# Shaping a minibinder against a PTS EIIB domain

The starting design is a helical minibinder of 84 residues that sits against its target mainly through its third and fourth helices. That target is a PTS EIIB type-3 domain-containing protein from Bacillota. Every structure and binding effect here is inferred by computation, not observed in an experiment.

Target sequence: MYRVAIICSFSISAKNICHVLQEEIEKKQLNIEVEAFHTEDCSKVIGNYDLVLLMPQIRYNFKNISKLLKPIETKVITNEQINHINDLLDVIIESKEQCKK

Starting design: PNFLNQDLSEVFATDAGMESFLRKIVRKGATMEQIFELMDRFIDWLGEQPLSARTQDRIFKRRVQIFRKVLSKEQWSLFAARFV

This is the structural model for those sequences.
């Protein structure tokens, strides 16, 4: 199971993205799990996730979150990916394929 | 008019600077695209500051509340969909 954490500062947009991704993941029968976290809870990601995605509005935290979560791969989602969820899913699939695990 | 074609460092540096500038451009007819750009540039500026993650989050959340206070109900709905 490839595990992805999506981090936000407020709750609604990241939960919506997770819901839409989960529906596509199930439809395509992918071995991927996604879960939303608040910035305050990002330490809970350590040791439990393979990829971290930051909502674009919290990209100010990228340096600090990347440092905290190293060596976990961290990426900022673009607004275009939010509006085209299959593009975001393609990024996740590509990251999974580049991971030997 | 291009309200954002200027140095915004003093606008970004304080809550009061942001509120004053936002009220001014809204009064002068800023588009939602310009309001989005203001917030996007602030977010990038905030990420360049030598601040802890907690401090960055607190500043960001306070600035979101300024936008909520200043923007009309219709403007806020569009803003929140993108930044909240």
């Amino acid at each position: 199971m490839y595990r992805v954490a999506i981090i936000c500062s407020f709750s609604i947009s990241a939960k919506n993205i997770c819901h839409v991704l989960q529906e596509e993941i199930e439809k395509k029968q992918l071995n991927i799990e996604v879960e939303a976290f608040h910035t305050e809870d990002c330490s809970k990601v350590i040791g439990n996730y393979d990829l971290v995605l930051l909502m674009p509005q919290i990209r100010y935290n990228f340096k600090n979150i990347s440092k905290l979560l190293k060596p976990i791969e961290t990426k900022v989602i673009t607004n275009e990916q939010i509006n085209h969820i299959n593009d975001l899913l393609d990024v996740i699939i590509e990251s999974k394929e580049q991971c030997k695990k | 008019p291009n309200f954002l074609n200027q140095d915004l460092s003093e606008v970004f540096a304080t809550d009061a600077g942001m509120e004053s500038f936002l009220r001014k451009i809204v009064r002068k007819g800023a588009t939602m695209e310009q309001i989005f750009e203001l917030m996007d540039r602030f977010i990038d500026w905030l990420g360049e500051q030598p601040l802890s993650a907690r401090t960055q989050d607190r500043i960001f959340k306070r600035r979101v509340q300024i936008f909520r206070k200043v923007l009309s109900k219709e403007q806020w709905s569009l803003f929140a969909a993108r930044f909240v």

The binder's Ile43, Leu46, Gln56 and Phe60 gather around target Tyr60, while its Phe60, Lys61, Val64 and Val84 cover target Phe10. Binder Asp40 and Asp44 form salt bridges with target Arg59, and binder Asp57 hydrogen bonds to target Thr39 and Tyr60. Each new design is made from the best so far, the working design, and compared with it.

## Helix 3 and the loop beyond it

Changing Gln34 to Glu in the binder's helix 3 has a neutral influence on predicted binding. Neither side chain keeps in contact with the target, so the new charge has no obvious partner there. The working design is unchanged.

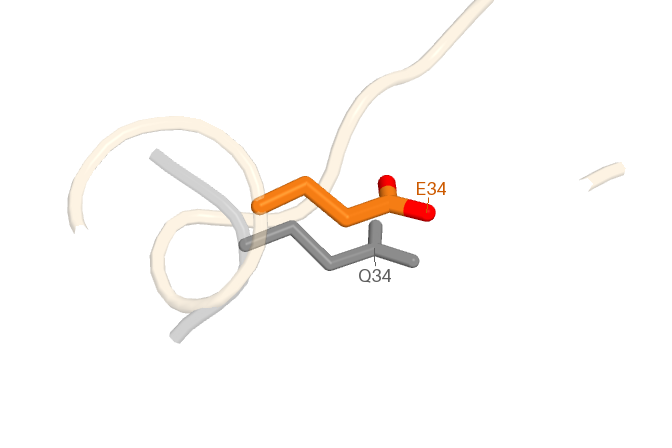
Binder Gln34 to Glu, with the old side chain in gray and the new in orange; target residues, blue when shown, are too distant to appear. Here and below, any dashes link polar atoms that lie close in one sampled model; the description keeps to bonds found in a majority of the models.

So here's the deal with the Leu51 to Asn design: it is predicted to bind about the same. This loop residue hydrogen bonds to target Asn64 through the backbone, a bond that survives the swap. Nearby, binder Asp57 replaces Gln56 as a hydrogen bond partner for target Asn61. Leu51 stays.

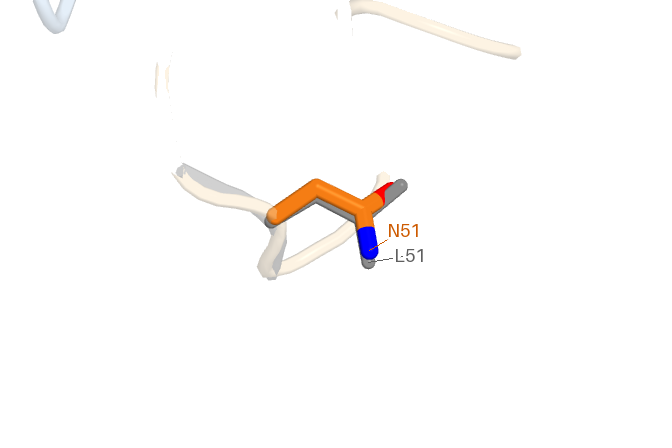
Binder Leu51 to Asn, with no target residue near enough to show.

## Around target Tyr60 and Asn61

If Arg23 to Lys and Gln56 to Leu are engineered into the binder, the target is expected to find it a tighter partner. Position 23, in helix 2, has no lasting target contact either way. In helix 4, Leu56 gives up glutamine's hydrogen bonds to target Asn61, Asn64 and the Tyr60 backbone, and rests against Tyr60 and Asn61. Binder Ala53 gains a backbone hydrogen bond to target Asn61, and binder Asp57 bonds to target Ser9, though it also nears the like charge of target Glu40.

That local rearrangement makes Leu56 the likelier cause, but neither mutation is tested alone. Both enter the working design.

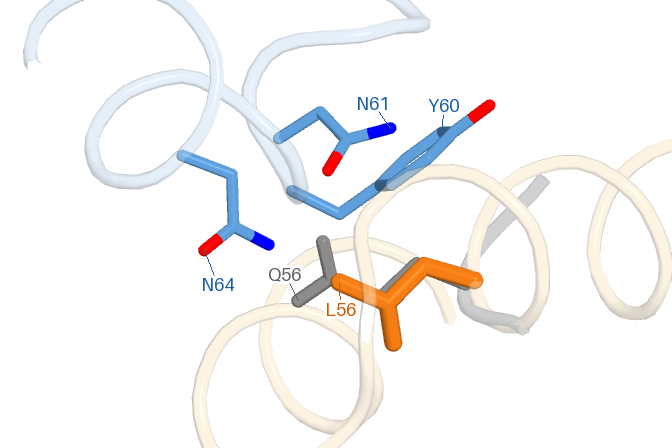
Binder Gln56 to Leu beside target Tyr60, Asn61 and Asn64.

Leu46 to Phe, within the binding region of helix 3, strongly disfavors binding in the prediction. Both side chains lie against target Tyr60, but binder Asp57 now loses its hydrogen bond to target Ser9. The rigid ring may be too bulky here, nudging the neighboring contacts out of place. Leu46 stays.

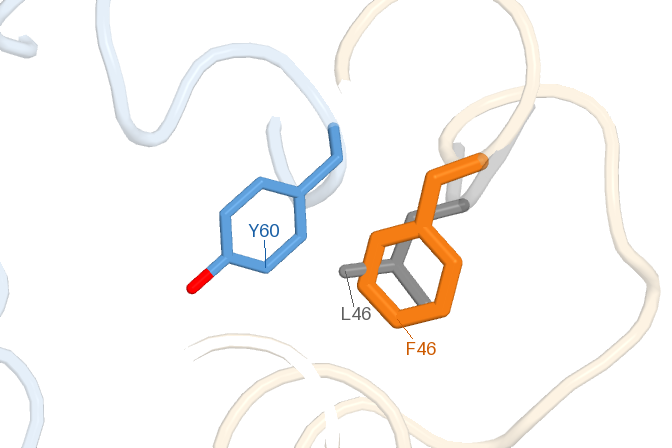
Binder Leu46 to Phe beside target Tyr60.

The design with Asp57 to Phe and Val84 to Ile is predicted to bind worse. In helix 4, Phe57 leans on target Ser9 and Glu40 but cannot make aspartate's hydrogen bonds to target Ser9, Thr39 and Tyr60. At the binder's tail, Ile84 still meets target Phe10 and adds a backbone hydrogen bond to target Ser13. Losing a carboxylate well suited to a cluster of hydroxyl groups is a plausible cost, though the two effects cannot be separated. Neither mutation is kept.

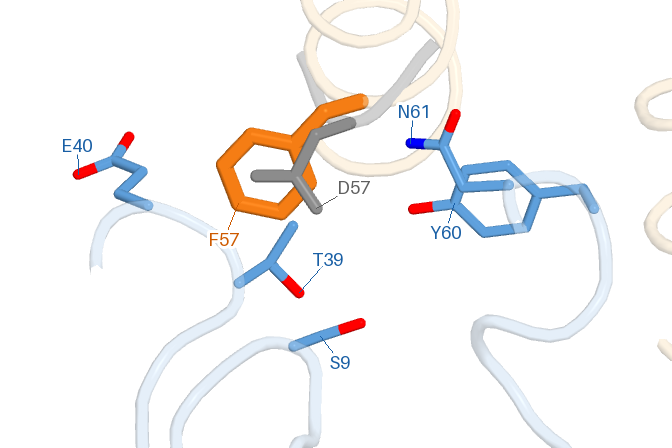
Binder Asp57 to Phe among target Ser9, Thr39, Glu40, Tyr60 and Asn61.

Build Ala53 to Met into helix 4, and the target is expected to find the binder a tighter partner. Alanine touches target Asn64 and makes a backbone hydrogen bond to target Asn61. Methionine preserves both and also lies along target Asn61 and Ile65. Its long, flexible, nonpolar side chain probably helps by covering surface that alanine cannot reach. Met53 joins the working design.

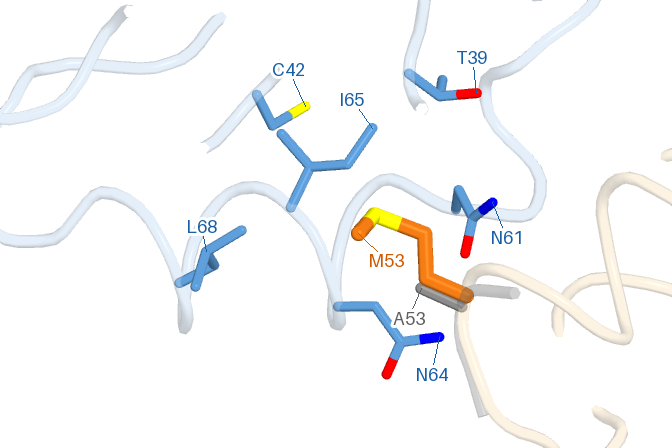
Binder Ala53 to Met among target Thr39, Cys42, Asn61, Asn64, Ile65 and Leu68.

## Target Phe10 and its surroundings

Together, Gly47 to Ile and Val84 to Arg strongly disfavor modelled binding. Gly47, in helix 3, only grazes target Tyr60, whereas isoleucine presses against target Arg59 and Tyr60. Arg84 touches target Phe10 as valine does. Binder Met53 gains contact with target Cys42, but binder Leu51 loses its bond to target Asn64 and binder Phe60 leaves target Phe10.

A branched side chain in glycine's place may wedge the surfaces apart, or a charge may suit the nonpolar Phe10 patch poorly. Both mutations are dropped.

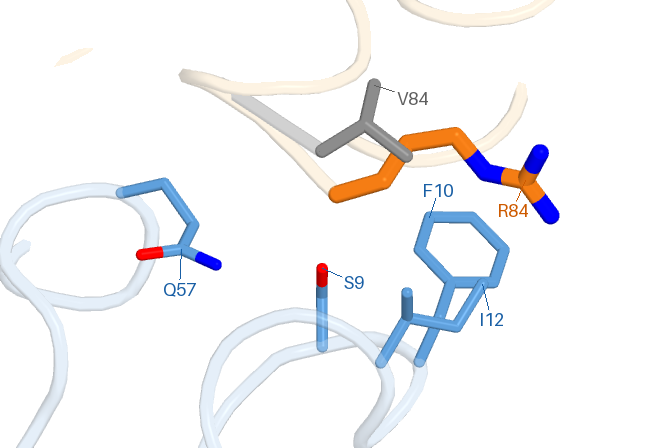
Binder Val84 to Arg near target Ser9, Phe10, Ile12 and Gln57.

Here's the deal with Phe60 to Ser plus Lys61 to Tyr, both in helix 4: computed binding is about the same. Binder Phe60 spans target Ser9, Phe10, Gln57 and Tyr60, while serine keeps only Tyr60, adding a hydrogen bond to it. Binder Lys61 rests on target Ser9 and Phe10, while tyrosine merely brushes Phe10. The contacts do not readily explain why so much packing is dispensable. The working design stands.

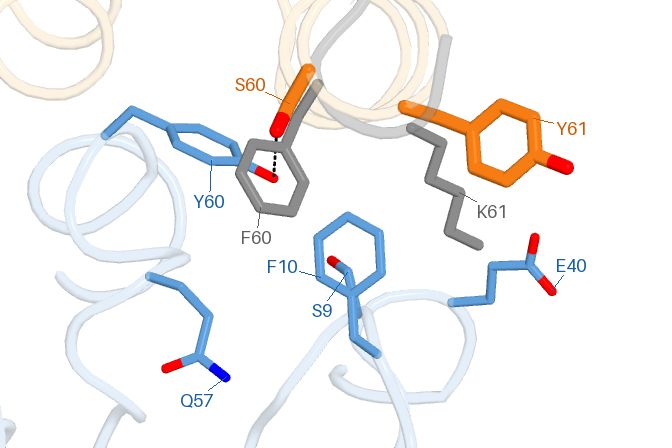
Binder Phe60 to Ser and Lys61 to Tyr with target Ser9, Phe10, Glu40, Gln57 and Tyr60.

With Leu51 to His and Phe83 to Ser, the binder is predicted to be a looser partner. His51 retains the backbone bond to target Asn64. In helix 5, Phe83 skims target Phe10 and Gln57, serine skims only Gln57, and neighboring binder Val84 gains a backbone hydrogen bond to that glutamine. These small shifts offer no clear explanation, and neither mutation is kept.

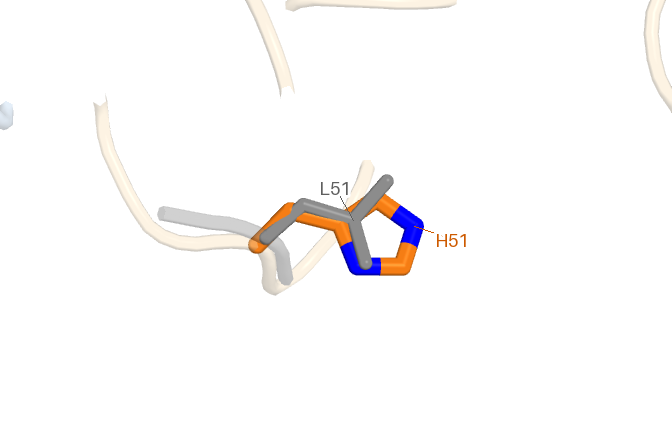
Binder Leu51 to His, with no target residue near enough to show.

## From target Arg59 to Ile65

Combining Asp40 to Tyr with Met53 to Leu disfavors predicted binding. In helix 3, Tyr40 trades aspartate's salt bridge and backbone hydrogen bond with target Arg59 for a hydrogen bond to target Asn79. Leu53 keeps methionine's contacts. Binder Asp57 also loses its bond to target Tyr60, and binder Phe60 slips off target Phe10. The broken charge pair is the more visible suspect, though Leu53 may contribute. Asp40 and Met53 stay.

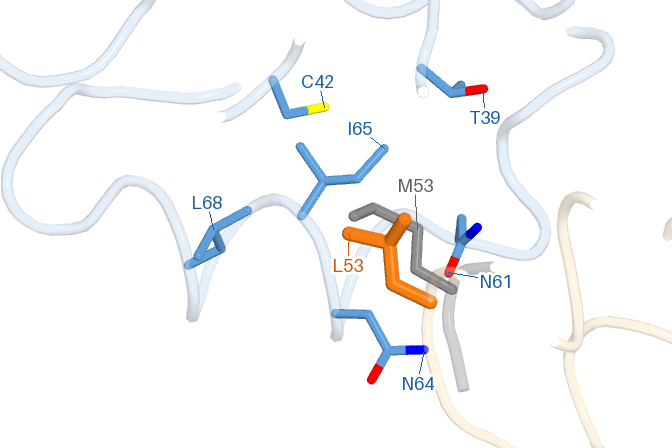
Binder Met53 to Leu among target Thr39, Cys42, Asn61, Asn64, Ile65 and Leu68.

The Leu51 to Lys design is computed to bind about the same. The loop's backbone bond to target Asn64 persists, as it does with asparagine and histidine, so that bond seems indifferent to the side chain. Leucine remains.

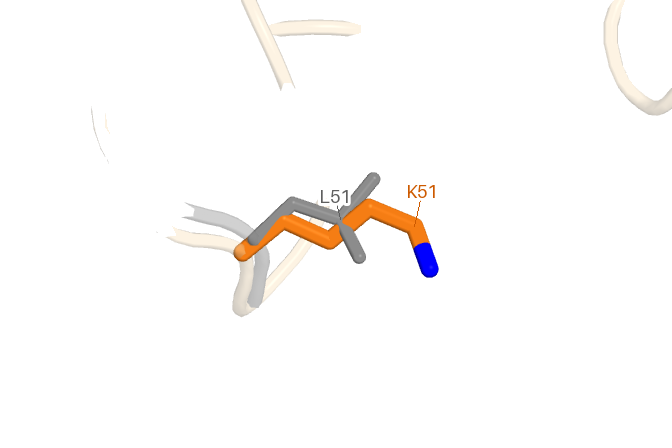
Binder Leu51 to Lys, with no target residue near enough to show.

If Met53 to Ser and Phe60 to Ala go into the binder, the target is expected to find it an essentially unchanged partner. Ser53 loses methionine's packing but keeps the backbone bond to target Asn61 and adds another hydrogen bond to it. Ala60 touches only target Tyr60, and a salt bridge appears between binder Glu48 and target Lys63. The new polar contacts may offset the lost packing. The working design keeps Met53 and Phe60.

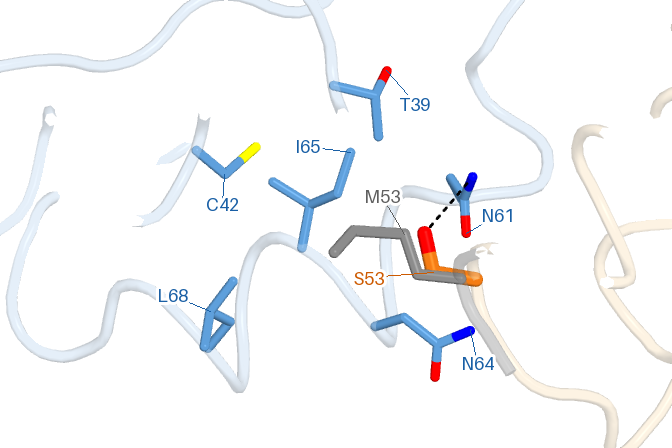
Binder Met53 to Ser among target Thr39, Cys42, Asn61, Asn64, Ile65 and Leu68.

## The binding faces of helices 3 and 4

Leu46 to Met with Asp57 to Trp disfavors binding in the model. Met46 lies against target Tyr60 as leucine does. Trp57 covers target Ser9, Phe10 and Glu40 and hydrogen bonds to Glu40, but forfeits aspartate's bonds to target Ser9, Thr39, Tyr60 and Asn61. As with Phe57, a large ring seems a poor exchange for that polar network, although a second mutation again clouds the cause. Neither is carried forward.

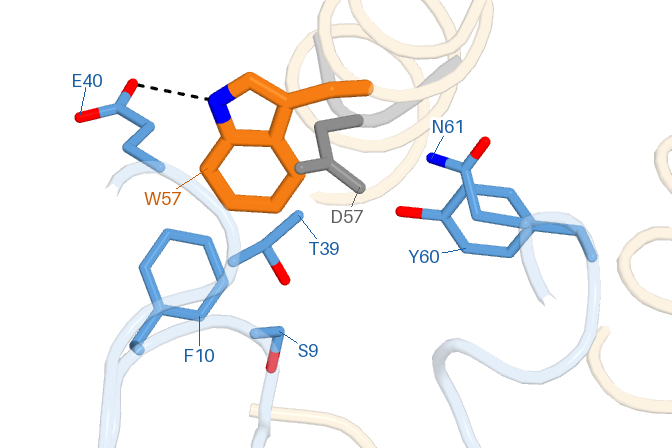
Binder Asp57 to Trp among target Ser9, Phe10, Thr39, Glu40, Tyr60 and Asn61.

As for Leu56 to Ser, the design is predicted to bind about the same. Serine still touches target Tyr60 but loses leucine's contact with target Asn61. This suggests that the earlier gain with Leu56 is not simply a matter of nonpolar bulk; removing glutamine may matter more. Leu56 stays.

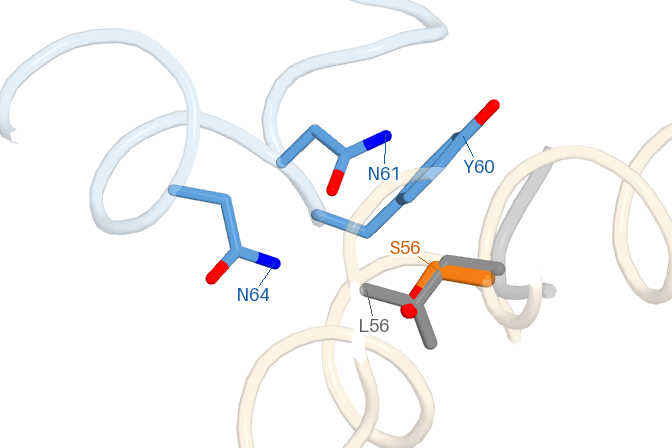
Binder Leu56 to Ser beside target Tyr60, Asn61 and Asn64.

Change Asp44 to Glu in helix 3, and the binder is expected to remain much the same partner. Both acids form the salt bridge with target Arg59, whose flexible side chain can presumably accommodate the extra length. Asp44 stays.

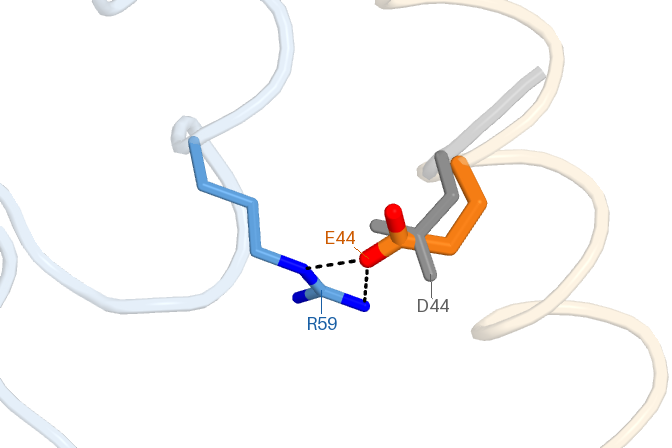
Binder Asp44 to Glu beside target Arg59.

Pairing Leu56 to Phe with Arg82 to Ser disfavors predicted binding. Phe56 meets target Tyr60 and Asn61 just as leucine does. In helix 5, Arg82 lightly touches target Gln57 and Asn79, and serine reaches only Gln57. Crowding by the ring or loss of the arginine could be responsible, but the contacts do not settle it. Both mutations are dropped.

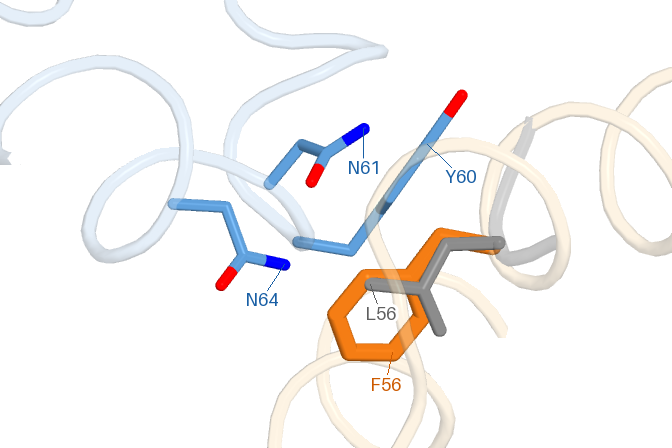
Binder Leu56 to Phe beside target Tyr60, Asn61 and Asn64.

## The interface as a whole

The best design overall carries Arg23 to Lys, Ala53 to Met and Gln56 to Leu. It is predicted to bind far better than the starting design, and its interface is modelled with confidence.

Final design: PNFLNQDLSEVFATDAGMESFLKKIVRKGATMEQIFELMDRFIDWLGEQPLSMRTLDRIFKRRVQIFRKVLSKEQWSLFAARFV

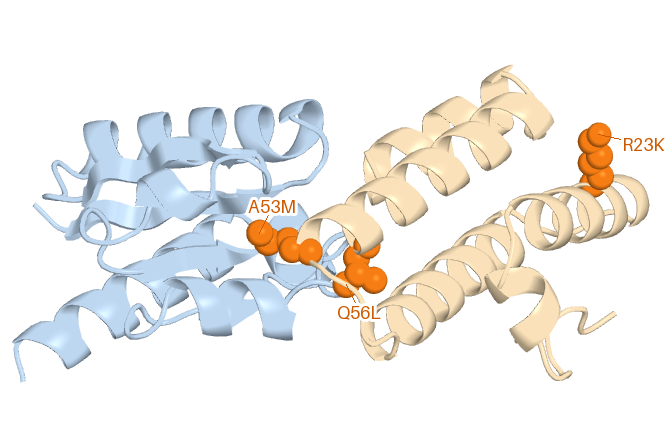
The final complex, with the target in pale blue, the binder in pale orange and the side chains that differ from the start as orange spheres.

The predictions favor a binder that surrounds target Tyr60 without crowding it: Ile43, Leu46, and leucine or serine at binder position 56. They favor acids facing target Arg59, with aspartate at binder position 40 and either aspartate or glutamate at 44. Binder Asp57 appears well suited to the polar cluster of target Ser9, Thr39, Tyr60 and Asn61, though the evidence for binder positions 40 and 57 comes from paired mutations.

At binder position 53, methionine reaching toward target Ile65 is favored over alanine, and a hydrogen bonding serine does about as well when paired with Ala60. Binder Val64 and Val84 give target Phe10 nonpolar cover. Binder position 60 accepts small residues in the combinations tried, and position 51, which bonds through the backbone, accepts asparagine or lysine.

The clearest thing to avoid in the binder is phenylalanine at 46. Paired mutations also count against aromatic rings at 40, 56 and 57, against His51 with Ser83, and especially against Ile47 with Arg84.